# Substitutions in a minibinder against a LysM domain-containing protein

The target is a LysM domain-containing protein from leotiomyceta.

Target sequence: MYTTIAVPSLGTPPGTVSNCGLYYDTVTGDDCNMIVMKFSIIFDQLRLMNPQINVDCTNLWANTSYCVALVSGTTVTTTASSSASPTPTPSSTGGSISTSPTSTTVAPPAPTQPGATSFCYEWYVAVAGDDCSKIDTKYGITFAQLRAWNPYLDSTCSNLWVDYAYCVNGA

Starting minibinder: SDEEEYRIIRRMFNRVMRFLLRMRDRGEDFDEGDVDEFLAGVDLSEYSRRSKRRFKLKYKRAKEIIREYRERKRQQ

The predicted pose of the binder on its target:
């Protein structure tokens, strides 16, 4: 447990919390899910301590001190309480909500084939001339991953439908 | 372009780490080999030398993080 306010060894981004008990100094190649794994925290906690980090973690700086633990007995103060809206279930009942910088599934922007995963974070709408190899290369995935998220695709990708949405980043 | 290639590489490792974080949250065991298996079949032959170096760096970093997590868990 951390009982003393720590001093960062490197520069900190704007807005980093002042009641920080532990800093982590990033290196080239780090990203938010690695920090989350390393310190056994969740992404929402990381962003609360370091509000400069955007929701997709595209702006994480190397060689920078980020807060990864608060001083014991303190809470991260959320900005201005406008959470008086209906109480959704933001609690950890799902258990999977804390695993990604963008943990919210995205509705498909176009019709989907039968069986397309509902747990999808990014969709691609196929155009004429596409094939599964091109989609795989474009998104840095394998055909096995693509078929796992879009199980109606056959083993030879012969039934890729133009103007349909395919999940390219799913659970 | 190098920028687009880097964006794709970031997505690859975000998928790997998300998968492993879900396993952590379920209390399931994993190791560095799961990174190797997850990224099996990734083809970078048309990527720039800079992009390949960035991939290698993230690959090494991901495995280091998993090793550190497993060491900490074993000491609990």
């Amino acid at each position: 447990m951390y009982t003393t306010i720590a001093v960062p060894s490197l520069g900190t981004p704007p807005g980093t919390v002042s009641n920080c008990g532990l800093y982590y100094d990033t290196v080239t190649g780090d990203d938010c899910n690695m920090i989350v794994m390393k310190f056994s925290i969740i992404f929402d906690q990381l962003r609360l301590m370091n509000p400069q980090i955007n929701v997709d973690c595209t702006n994480l700086w190397a060689n920078t001190s980020y807060c990864v633990a608060l001083v014991s007995g303190t809470t991260v103060t959320t900005t201005a309480s406008s959470s008086a809206s209906p109480t959704p279930t933001p609690s950890s009942t799902g258990g999977s909500i804390s695993t990604s910088p963008t943990s919210t599934t995205v509705a498909p922007p176009a019709p989907t084939q039968p069986g397309a995963t509902s747990f999808c974070y990014e969709w691609y709408v196929a155009v004429a001339g596409d094939d599964c190899s091109k989609i795989d290369t474009k998104y840095g995935i394998t055909f096995a991953q693509l078929r796992a998220w879009n199980p109606y695709l056959d083993s030879t990708c012969s039934n890729l439908w133009v103007d349909y949405a395919y999940c390219v980043n799913g659970a | 372009s190098d920028e687009e290639e880097y964006r794709i590489i970031r997505r690859m490792f975000n998928r790997v780490m998300r998968f492993l974080l879900r396993m952590r949250d379920r209390g399931e065991d994993f190791d560095e080999g799961d990174v190797d298996e997850f990224l099996a079949g990734v083809d970078l032959s048309e990527y720039s030398r800079r992009s390949k170096r960035r991939f290698k760096l993230k690959y090494k970093r991901a495995k280091e993080i998993i090793r550190e997590y497993r060491e900490r868990k074993r000491q609990q």

Every structure described here, and every gain, loss or neutral effect, is computed rather than measured.

## Helix 1, helix 3 and the intervening segment

The first mutant is R24->M + R61->L. In the starting binder, R24 of helix 1 hydrogen-bonds to the backbone of target V36 and I41. R61 of helix 3 forms a salt bridge with target D30, hydrogen-bonds to Y24 and lies against V27 and M34. The takeaway is that predicted binding deteriorates sharply. The mutant cannot be placed reliably on the target. Neither hydrophobic replacement can supply arginine's polar bonds, which is a likely cause, although the two effects cannot be separated.

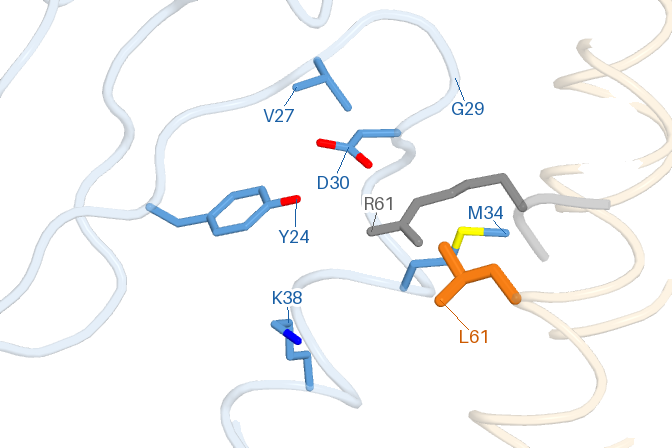
R61->L near target Y24, D30 and M34, with the old side chain gray, the new one orange and target residues blue. Here and below, any dashes link polar atoms that lie close in one sampled model; only those that persist from model to model count as bonds in the text.

M12->N replaces a helix 1 methionine that rests against target G140. For this mutant, predicted binding is higher, and it becomes the current lead. N12 has no persistent contact, but binder R10 gains a salt bridge with target D31. Binder I8, R18 and L57 lose their contacts with target K138, N169 and T28, respectively. The benefit may be indirect, since the local contacts do not explain it.

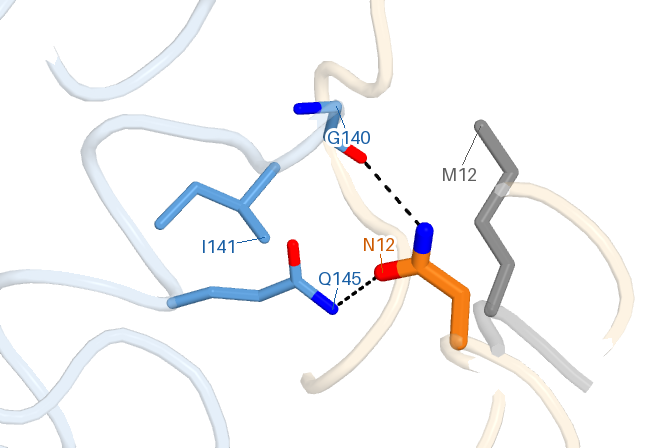
M12->N beside target G140, I141 and Q145.

R24->L + G41->D changes the arginine bonded to the backbone of target V36 and I41, along with a loop glycine that has no lasting target contact. The computed effect is strongly unfavorable for binding. No dependable bound arrangement emerges. Leucine's side chain cannot donate hydrogen bonds, which plausibly explains the loss, though the loop substitution may contribute.

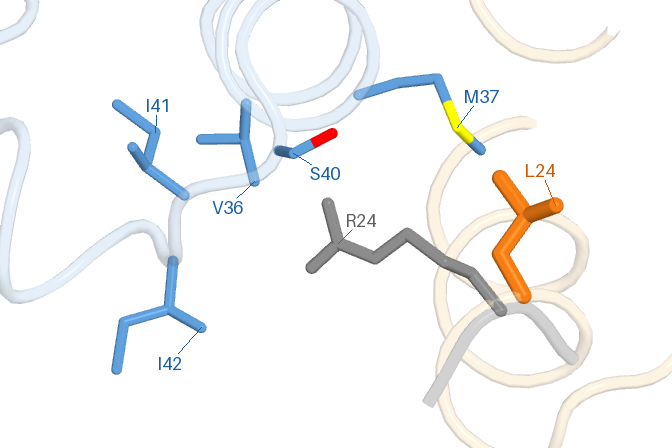
R24->L laid onto the earlier design's pose, near target V36, M37, S40 and I41.

In L20->I + E68->D, the original helix 1 leucine grazes target M37, and the helix 3 glutamate pairs with target K38. Relative to the current lead, the mutant weakens the modelled association. The binder shifts, with I20 meeting M37 and the shorter D68 losing the salt bridge. Binder R24 gives up its backbone hydrogen bonds to lie against target M37, and binder I65 leaves K38. The added packing apparently does not repay the lost polar bonds, but neither substitution is tested alone.

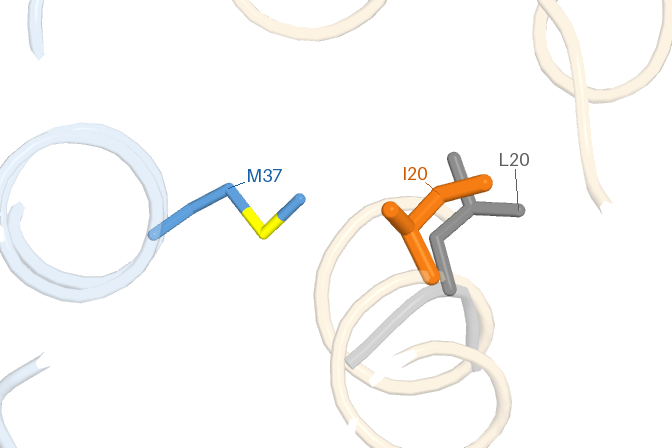
L20->I beside target M37, with the old binder laid onto the new pose.

G41->N alters only the binder's loop glycine, which has no stable partner on the target. Here predicted binding holds about steady, and the lead is kept. N41 likewise finds no partner, suggesting that this loop position does not require glycine.

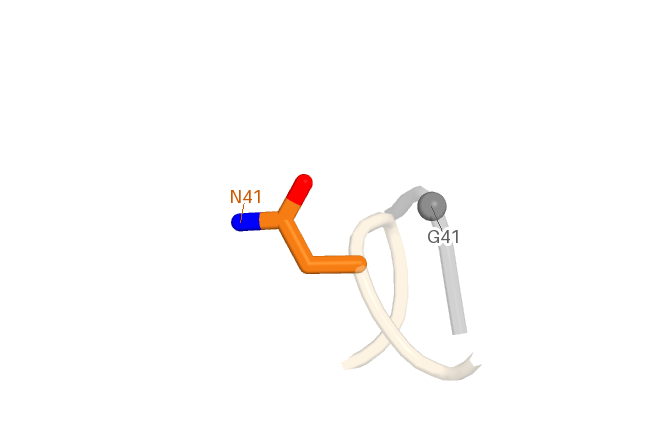
G41->N, with the old binder laid onto the new pose and no target residue close enough to draw.

N12->Q lengthens the lead's helix 1 asparagine, which lacks a persistent contact. For this mutant, computed binding is essentially steady, and N12 stays. The pose moves, but Q12 does not engage the target either. As both amides perform alike, the earlier gain may reflect replacing methionine with a polar residue more than any precise fit of asparagine.

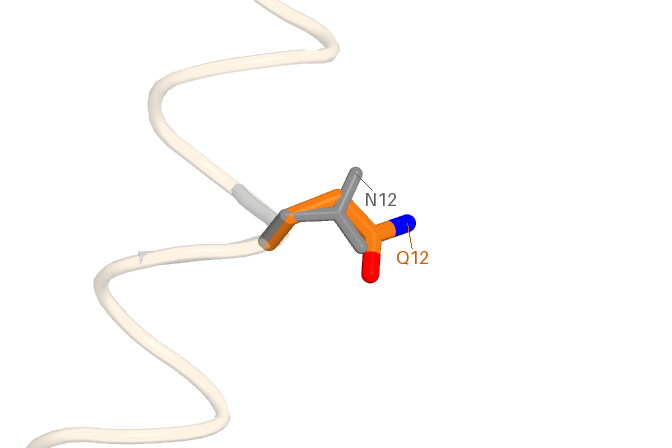
N12->Q, with the old binder overlaid on the new pose and no target residue in range.

A40->L enlarges a helix 2 residue with no regular target contact. The predicted effect is neutral, and the substitution is not kept. Although the pose shifts, L40 remains unengaged, so its extra hydrophobic surface presumably has nothing on the target to cover.

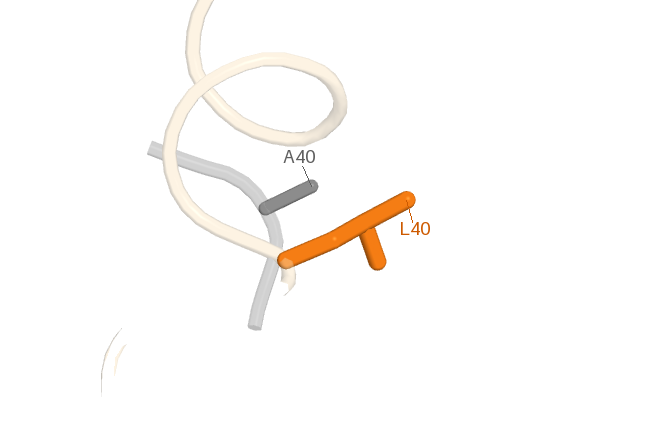
A40->L, with no target residue near enough to show.

R22->Y + R24->L removes two helix 1 arginines: R22 lies against target Y121, and R24 bonds to the target backbone at V36 and I41. Relative to the current lead, the pair greatly weakens the predicted association. Again, no reliable complex is obtained. Every mutant with a hydrophobic residue at position 24 behaves this way, whatever accompanies it. This points to R24 as an anchor, although it is never changed alone.

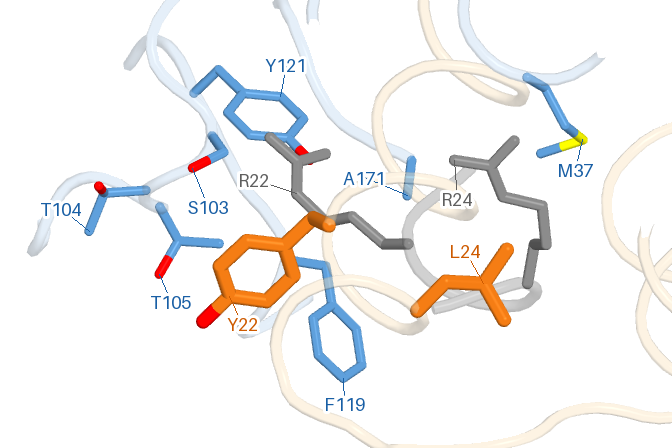
R22->Y + R24->L, with target residues including M37, F119, Y121 and A171.

R15->Y + G41->E replaces a helix 1 arginine that only brushes target I141 and Q145, together with the unengaged loop glycine. The upshot is that modelled binding holds roughly steady, leaving the lead unchanged. The pose shifts, and neither new residue makes a lasting contact. The apparent tolerance of an acid at position 41 further implicates R24->L in the earlier result with G41->D.

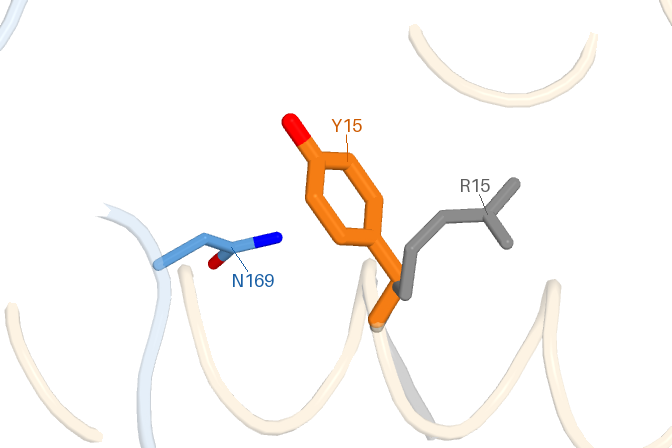
R15->Y near target N169, with the old binder laid onto the new pose.

## The target surface around D30, N33 and M37

R61->E reverses the charge of the helix 3 arginine that bonds to target Y24 and D30, touches V27 and M34, and sits near the positive K38. For this mutant, predicted binding is far lower. E61 still touches M34 but places its negative charge beside D30. As the binder shifts, its R10 loses the salt bridge to target D31 and the backbone bonds to D56 and C57. New contacts of binder R10 with target G29, and binder L20 with target M37, seem poor compensation. Pairing with D30 probably matters more than avoiding the like charge of K38.

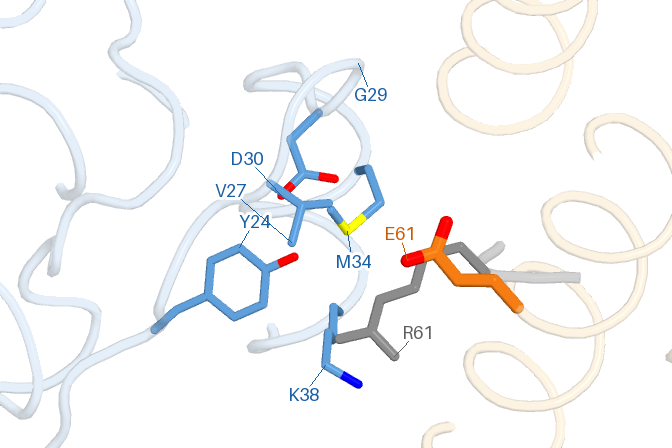
R61->E among target Y24, V27, D30, M34 and K38.

N14->G + A40->L combines removal of a helix 1 amide, hydrogen-bonded to target N33, with the earlier change at the noncontacting A40. The computed effect is strongly unfavorable. G14 only skims N33, L40 stays unengaged, and in the shifted pose binder R10 loses its bonds to target D31 and D56. Because A40->L alone is neutral, N14->G is the likely cause. Glycine removes the side-chain hydrogen bond and may also loosen the helix that positions R10.

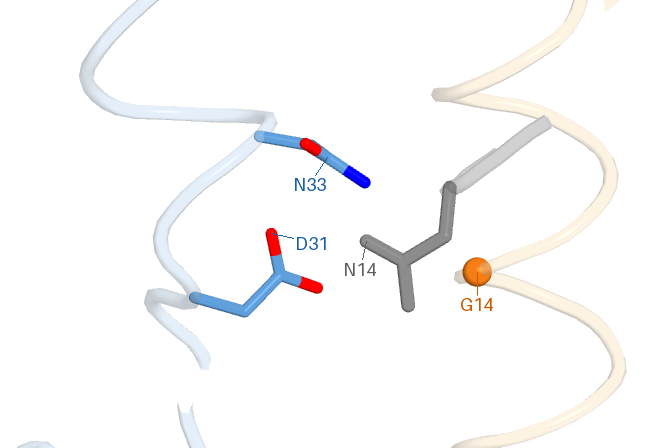
N14->G beside target D31 and N33.

D43->Q + Y69->I changes a loop aspartate without a stable target contact and a helix 3 tyrosine resting on target M37. Relative to the current lead, the modelled association is much weaker. Q43 remains unengaged, while I69 touches M37 and K38. Binder I8 and F13 gain contacts with target Y139 and M34, respectively, but binder I65 leaves M37. The aromatic ring may cover M37 better than isoleucine does. However, the contacts do not clearly explain so large a loss, and D43->Q may share responsibility.

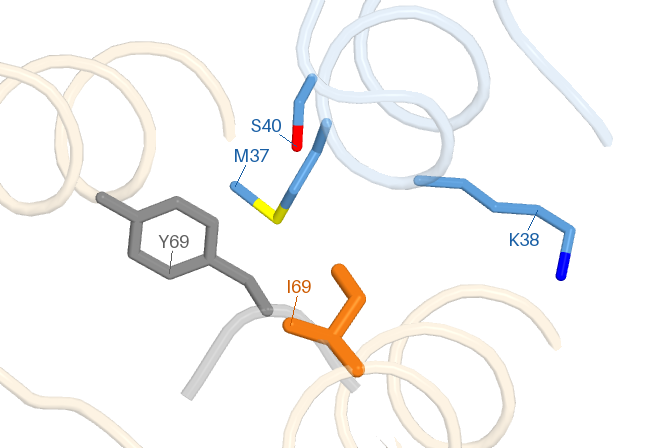
Y69->I near target M37, K38 and S40.

L20->M exchanges the helix 1 leucine at the fringe of target M37 for a more flexible side chain. The takeaway is that predicted binding deteriorates. M20 still makes only glancing contact, while binder R24 settles against M37 and binder L57 against target T28. These changes offer no clear explanation, though leucine may better support the binder's own packing.

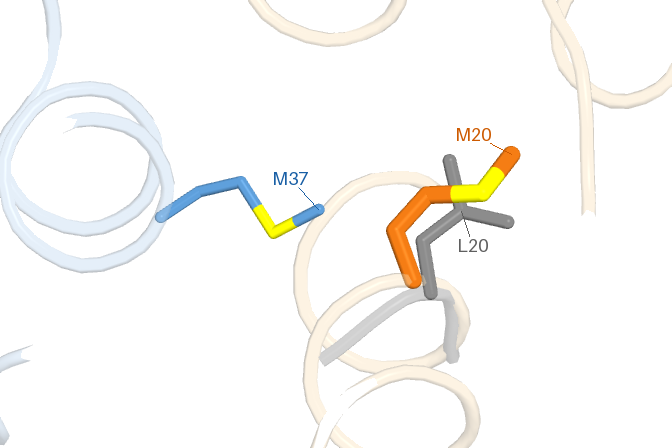
L20->M beside target M37, with the old binder overlaid on the new pose.

## Helix 3 and the target surface around M34 and K38

I65->A + E68->F alters neighboring turns of helix 3. I65 lies against target M34, M37 and K38, and E68 forms a salt bridge with K38. For this pair, predicted binding is far higher, and the mutant becomes the current lead, retaining N12. The small A65 keeps contact with M34 and K38, while F68 lies against target K38 and F39. Binder E64 takes over the salt bridge to K38, and binder L57 gains contact with target T28 and G29.

A plausible reading is that phenylalanine covers the lysine's aliphatic stem and the adjacent aromatic ring, while alanine lets the helix settle. Charge pairing is thus preserved as nonpolar contact grows, whereas the earlier D68 mutant gains no replacement salt bridge. Neither substitution can be credited separately.

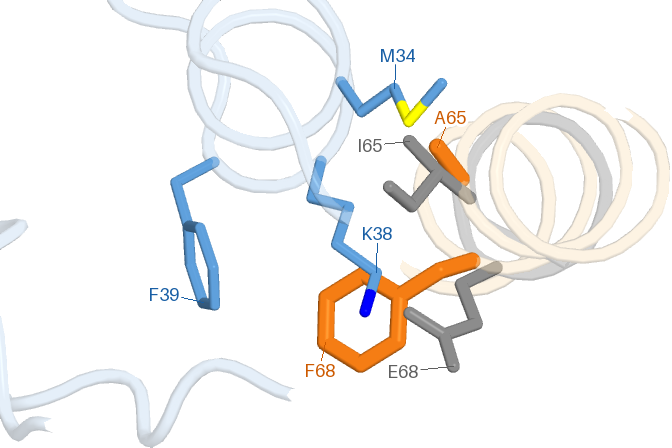
I65->A + E68->F against target M34, K38 and F39, with the old binder laid onto the new pose.

F30->L + R61->K changes a binder loop phenylalanine that touches target M37, and the arginine that bonds to target Y24 and D30 while contacting V27, G29 and M34. The computed effect is unfavorable, so the lead stands. Binder L30 still meets M37, and K61 keeps the D30 salt bridge but loses Y24 and V27. Binder A65 and I66 gain contact with M37, while binder R10 and R15 lose their bonds to target D31 and N169, respectively. Positive charge alone may not replace arginine's broad hydrogen-bonding group, although F30->L could also contribute.

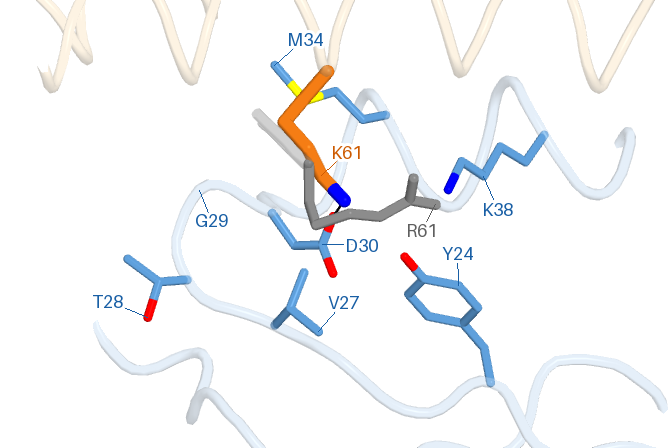
R61->K among target Y24, V27, G29, D30 and M34.

## Helix 2 and the periphery of the interface

F38->G + K56->R alters binder residues in helices 2 and 3, neither of which has a persistent target contact. Relative to the current lead, the predicted association is about unchanged, and the pair is not carried forward. Both new residues stay unengaged. In the shifted pose, binder R61 and I66 add packing against target D30 and M37, respectively. Binder R15 loses its hydrogen bond to target N169, and binder L57 leaves target T28 and G29. These gains and losses may offset each other.

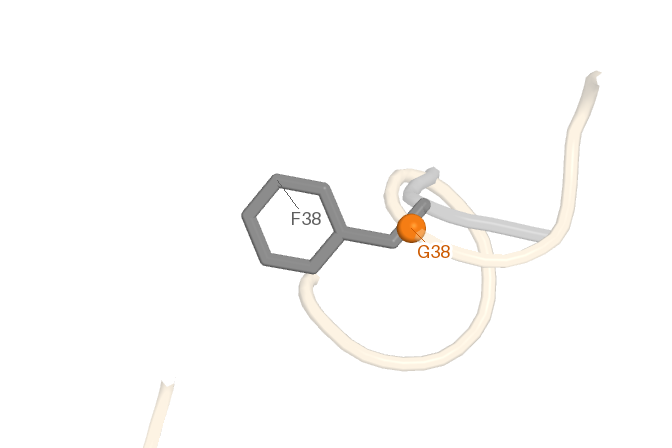
F38->G, with the old binder laid onto the new pose and no target residue within drawing range.

E28->D + F38->L shortens a binder loop acid and reduces the helix 2 phenylalanine, both without stable target partners. Modelled binding holds about steady, and the lead is retained. Neither replacement engages the target. The pose shifts, and the same contacts of binder R15 and L57 disappear, suggesting that they contribute little.

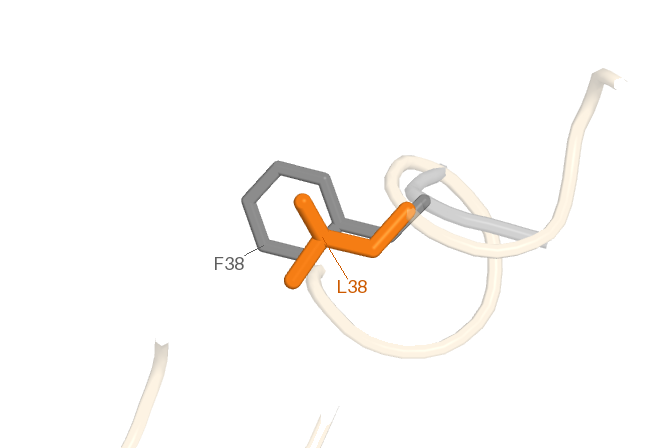
F38->L, with the old binder overlaid on the new pose and no target residue close enough to appear.

## The interface as a whole

The best design carries M12->N + I65->A + E68->F and is predicted to bind far better than the starting binder. Its interface is modelled with confidence, and in this complex binder N12 hydrogen-bonds to the backbone of target G140.

Final minibinder: SDEEEYRIIRRNFNRVMRFLLRMRDRGEDFDEGDVDEFLAGVDLSEYSRRSKRRFKLKYKRAKEAIRFYRERKRQQ

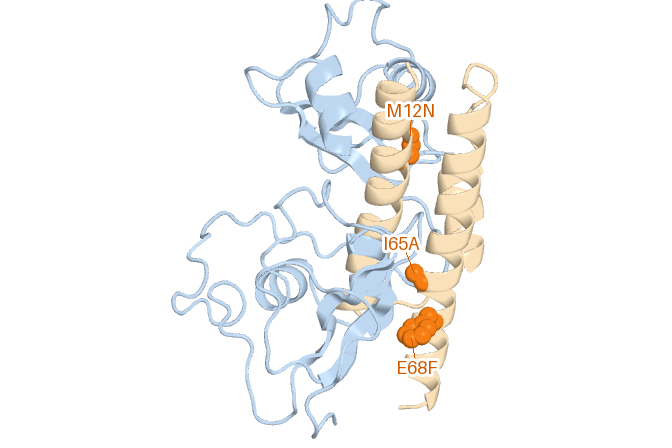
The final complex, with the target pale blue, the binder pale orange and the side chains that differ from the start as orange spheres.

The predictions favor a binder that covers target M34 and M37 with nonpolar side chains and surrounds them with well-placed polar bonds. Binder M17, L21, F30, A65 and Y69 provide the cover. Among the polar positions, the evidence best supports arginine at 61 for target Y24 and D30, arginine at 24 for the backbone of target V36 and I41, and asparagine at 14 for target N33. Binder R10 is never substituted, but its salt bridge to target D31 appears with one predicted gain and disappears with several losses.

The predictions also favor a polar amide at binder position 12, leucine at 20, and a small residue at 65 combined with an aromatic one at 68, with E64 available to pair with target K38. They disfavor hydrophobic replacements for R24, an acid at 61 and glycine at 14, and, less certainly, lysine at 61 and isoleucine at 69. Binder positions 15, 28, 38, 40, 41 and 56 appear tolerant, but the substitutions tried there bring no predicted gain.